Side-chain replacements in a minibinder against a DUF177 domain-containing protein

A tyrosine on one helix of the target, a bacterial DUF177 domain-containing protein, lay against both a strand and a helix of the 63-residue starting minibinder. All structures were computed, and the effect of each replacement was inferred from those predictions rather than measured.

Target sequence: MTDLKFNLAQLLREEMGSRRDYEFTEQALPLDEQLMLREVRGTVRFTRTASGVWANAKAQGVVRIMCVRSLEEFDYPVEVAFADQFHAVVDIFTGGGLPQPTEDDPFLLNELHMADIGEALREYTLLALPLNPVSPAYRDQPVSYTVQSEGLEDDDEVMEVAPERSAEQDGGEPDVQALKAWAERHNRRSGRS

Starting binder: SEEERRRRKALTQRYELGGEEFEVTFLADSRRELKELARSFEEHYERLQAQYEAREAARRAAQ

That tyrosine, target Y124, met binder L11, R31 and L34. The binder's first strand paired with target A81 and A83, while its second helix ran from an acidic patch (target D84, D105 and E123) to a hydrophobic one (target L179 and W182). Each candidate was made from, and compared with, the best design so far, called the template. Below, residues belong to the binder unless marked as the target's.

(1) The L34I/R47M/A50Y variant, modelled with the target, was seemingly no different as a binder. On the second helix, Y50 gained contact with target V143 and Y145, I34 only grazed target Y124, and position 47 remained unengaged. The pose shifted and K35 lost its salt bridge to target E123, so gains and losses may have cancelled.

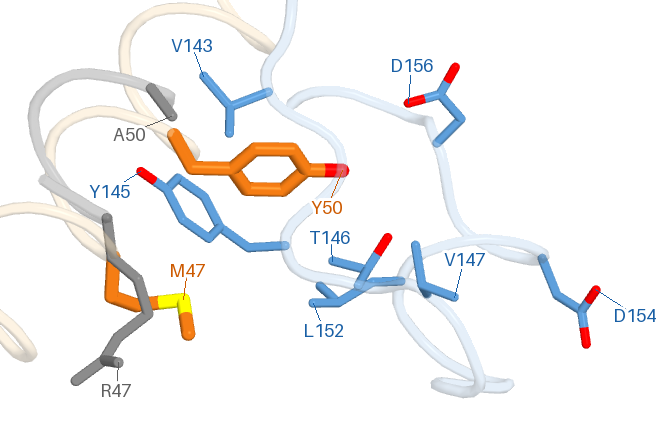
A50Y and R47M near target V143 and Y145, with old side chains gray, new ones orange and target residues blue. The close-ups each come from a single predicted structure, whose polar contacts are dashed; some don't hold up in repeat predictions, and the text doesn't count them.

(2) With E46D, recognition of the target was predicted to continue essentially unaltered. The shorter acid on the second helix kept a hydrogen bond to target N132 but gave up the bond to its backbone and the packing against target L131 and N132. Those contacts apparently contributed little.

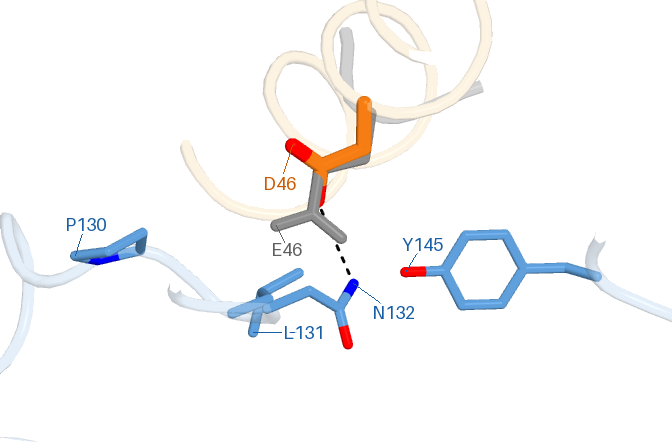
E46D beside target P130, L131 and N132.

(3) When Q51A was made, predicted binding stayed about level. Neither side chain at this second-helix position held a lasting contact. In the shifted pose, E4 gained hydrogen bonds to target S51, while the K35 salt bridge was lost.

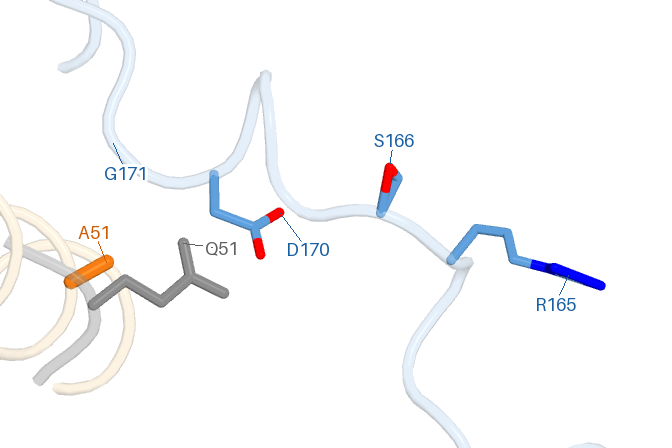
Q51A with target R165, S166, D170 and G171.

(4) The modelled R39L/F41L/A54N variant seemed to bind much as the template did. L41 rested on target L179 and W182 as the phenylalanine had, suggesting that an aliphatic side chain could also serve this hydrophobic patch. Along the same helix, position 39 still only brushed target L131, and position 54 stayed free.

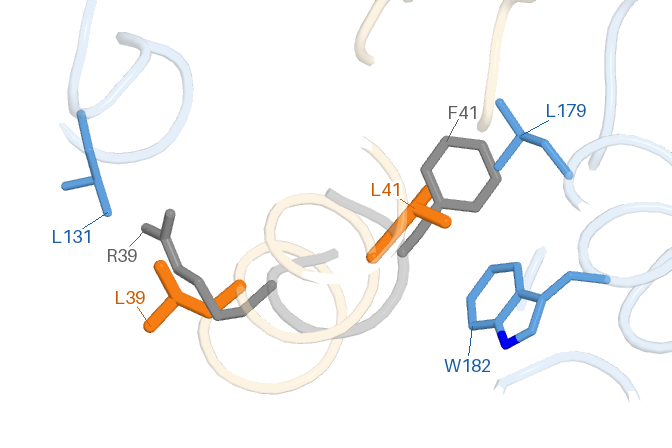
F41L and R39L with target L131, L179 and W182.

(5) With R7V, recognition was expected to deteriorate. Both residues, in the loop after the first helix, lay against target W54, although the pose moved. Arginine can stack its charged group on an indole ring and valine cannot, but the contacts alone did not explain the loss.

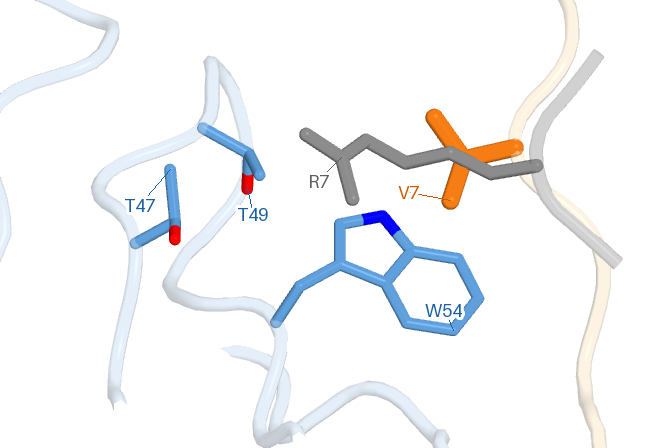
R7V near target T47, T49 and W54.

(6) When K35L/A38K/E46D was made in the second helix, predicted binding went up, and this candidate became the template. Where alanine had made no stable contact, K38 lay along target L127 and A128 and hydrogen-bonded to the backbone of target L127 and L129. L35 kept its contact with target L127 without the salt bridge, and D46 scarcely reached target N132. Lysine suits the exposed carbonyls at a helix end and may explain the gain, but A38K was never tested alone.

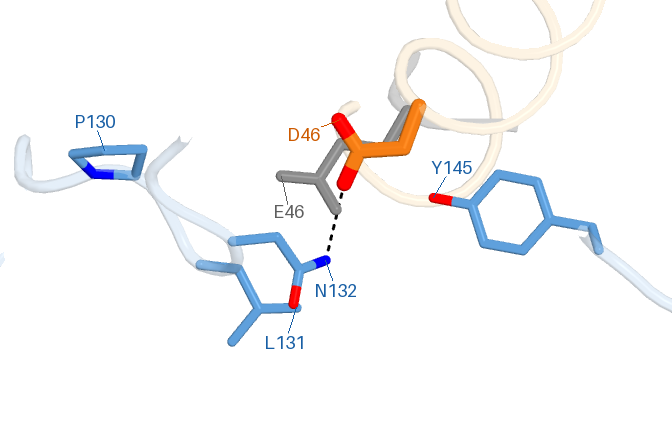
E46D with target L131, N132 and Y145.

(7) The R31V variant, modelled in the complex, was seemingly a far weaker binder. Early in the second helix, R31 had formed salt bridges with target D84 and D105, bonded to the latter's backbone and leaned on target F107, Y124 and L127. Valine met only target E123. This acidic, partly aromatic pocket appeared to need arginine's reach and charge.

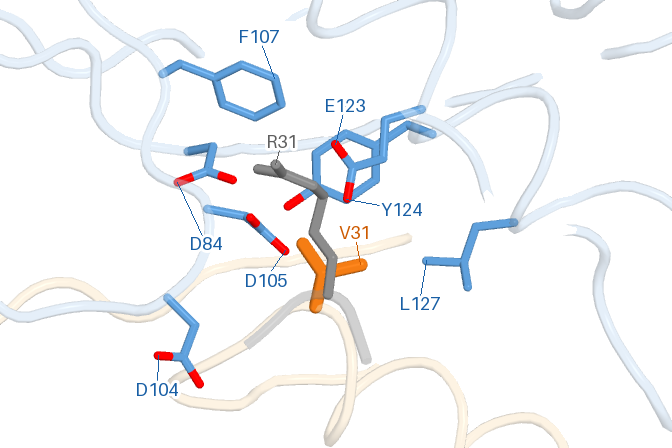
R31V among target D84, D105, F107, E123 and Y124.

(8) With E4Q, computed recognition was largely unchanged. In this template, E4 on the first helix only skimmed target A50, so there was probably little to lose when glutamine made no lasting contact. F22 also slipped off target V176 and K180 without evident cost.

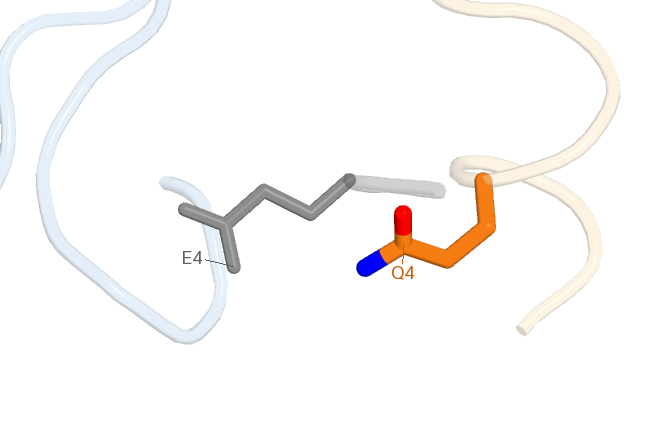
E4Q, with the old binder laid onto the new pose and no target residue close enough to draw.

(9) When R14V/L35F/E53D was made, predicted binding stayed put. V14 removed a salt bridge from the first strand to target E79, F35 covered target L127 as leucine had, and D53 remained at the fringe, near target R139. The bridge seemed dispensable, although contact gained between L11 and target L127 may have compensated.

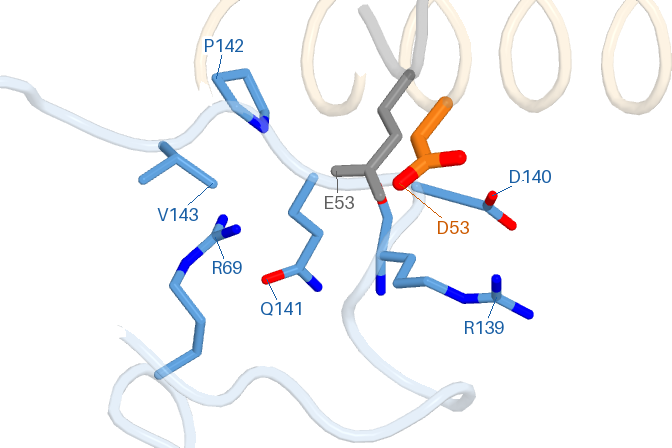
E53D near target R139, Q141, P142 and V143.

(10) The K9G/E20K/L27Y variant was modelled as a weaker binder. Glycine removed the salt bridges from K9 to target D84 and E103, and may also have loosened the first strand. On the second strand, K20 stayed marginal to target E173 and V176, while Y27 added packing against target N187. K9G was the likeliest cause, though it was not isolated.

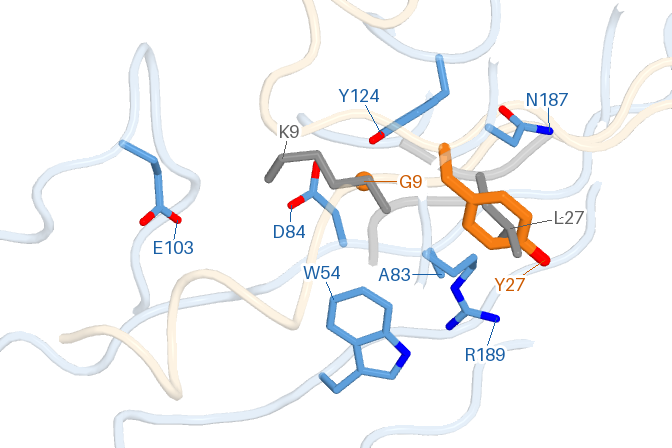
K9G and L27Y with target D84, E103 and N187.

(11) With L17W/R31T/K38Y, recognition was predicted to deteriorate sharply. The binder could not be placed reliably, so its new contacts were unknown. The replaced side chains had engaged target V176 (L17), the acidic pocket (R31) and the backbone of target L127 and L129 (K38). Given candidate 7, losing R31 may have sufficed, but either bulky aromatic could have contributed.

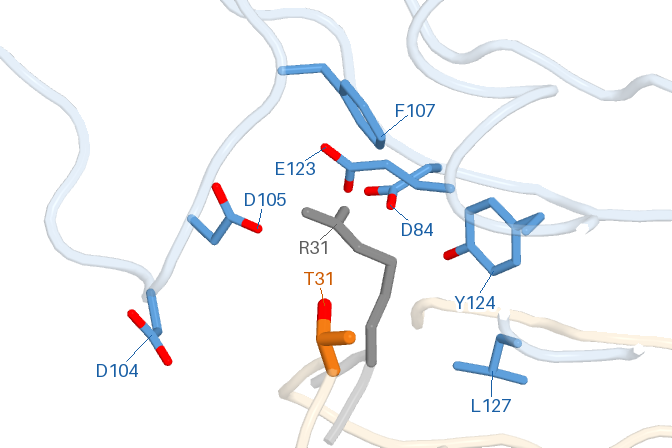
R31T with target D84, D105, F107 and Y124.

(12) When S40E was made, predicted binding rose, and the replacement was carried into the template. Serine on the second helix had touched target W182, whereas glutamate reached both target W182 and H186. Its greater length and an acid's compatibility with histidine may have helped. As the pose adjusted, E20 and F22 also settled against target V176 and L179, respectively.

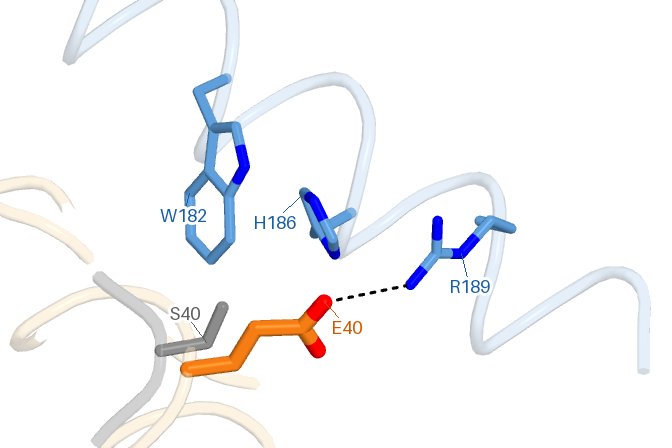
S40E beside target W182, H186 and R189.

(13) The modelled K9R/T12N/Y45I variant appeared to be a far weaker binder. On the first strand, R9 preserved both salt bridges and N12 kept the backbone pairing with target A81. On the second helix, I45 lost the tyrosine's contact with target L179. Elsewhere, H44 lost its hydrogen bond to target W182, and E53 its salt bridge to target R69. These losses pointed toward Y45I without excluding the other replacements.

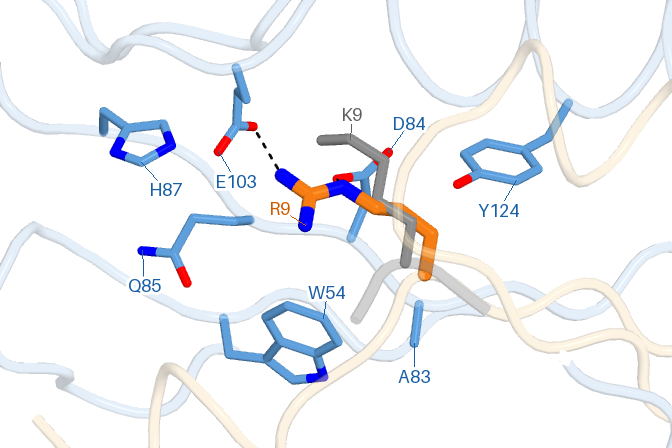
K9R near target D84, E103 and Y124.

(14) With H44L, recognition was expected to decline. Histidine on the second helix had both touched target W182 and hydrogen-bonded to it. Leucine lay against target L179 and W182 but could not form that bond, which suggested that the polar interaction was worth more than added hydrophobic contact.

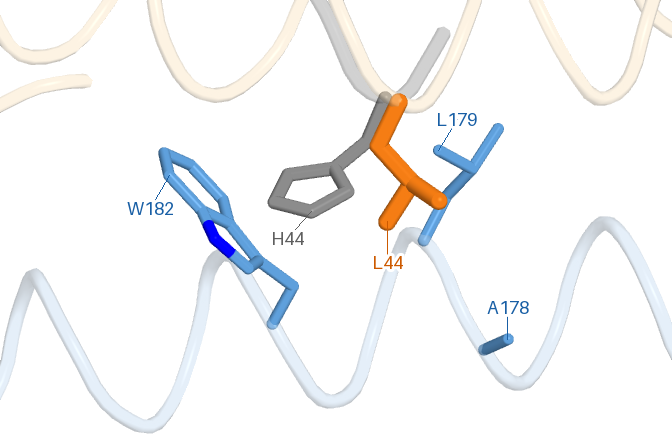
H44L beside target A178, L179 and W182.

(15) When R8L was made, predicted binding held roughly steady. This loop position was peripheral: arginine had grazed target W54, S190 and G191, and leucine grazed only the first. L27 gained packing and a backbone hydrogen bond with target N187, to no clear benefit.

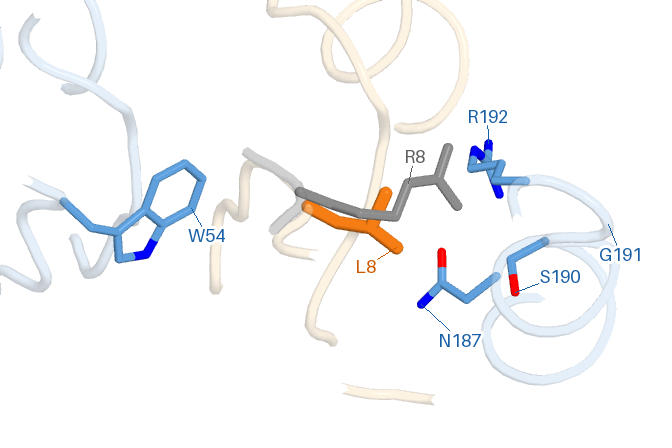
R8L with target W54, N187, S190 and G191.

(16) The E16Q/T25S/E53Q variant, modelled with the target, was seemingly a stronger binder and became the template. On the second helix, Q53 exchanged a salt bridge with target R69 for a hydrogen bond to the backbone of target R139 and contact with target D140, an acid likely to prefer a neutral neighbour. On the second strand, S25 and L27 gained backbone hydrogen bonds to target N187, while position 16 on the first stayed unengaged. No single replacement could be credited.

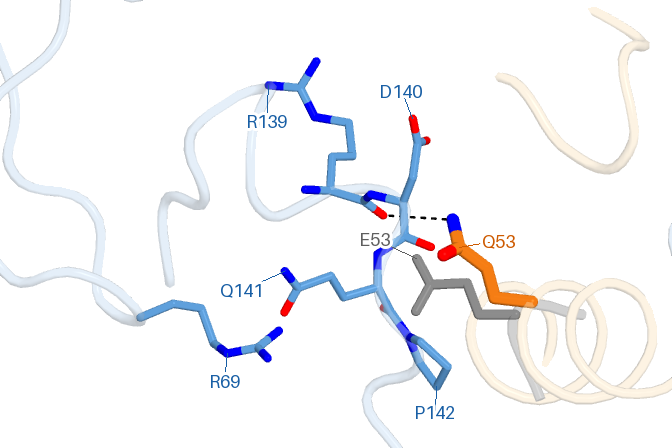
E53Q near target R69, R139 and D140.

Candidate 16 ranked best overall, with predicted binding far stronger than that of the starting binder. It carried E16Q/T25S/K35L/A38K/S40E/E46D/E53Q.

Final binder: SEEERRRRKALTQRYQLGGEEFEVSFLADSRRELLELKREFEEHYDRLQAQYQAREAARRAAQ

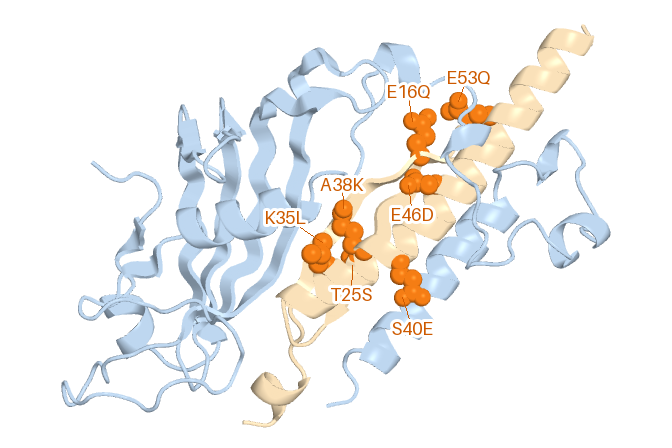
The final complex, with the target pale blue, the binder pale orange and side chains that differ from the start as orange spheres.

On the acidic side of the site, the predictions favored a strand paired with target A81 and A83, together with long, basic side chains. The clearest was R31, facing target D84 and D105, probably supported by a positive residue at position 9. They also favored arginine over valine at position 7, against target W54. Around target L179, W182 and H186, they favored glutamate at 40 and a hydrogen-bonding histidine at 44, alongside a hydrophobic residue at 41 and probably tyrosine at 45. Leucine at 35, and lysine at 38 and glutamine at 53 bonding to the target backbone, were favored only as parts of combined replacements.

The changes to avoid were short, branched residues at 7, 31 and perhaps 45, leucine at 44 and probably glycine at 9. The replacements tried at 4, 8, 46 and 51 made little difference to predicted binding.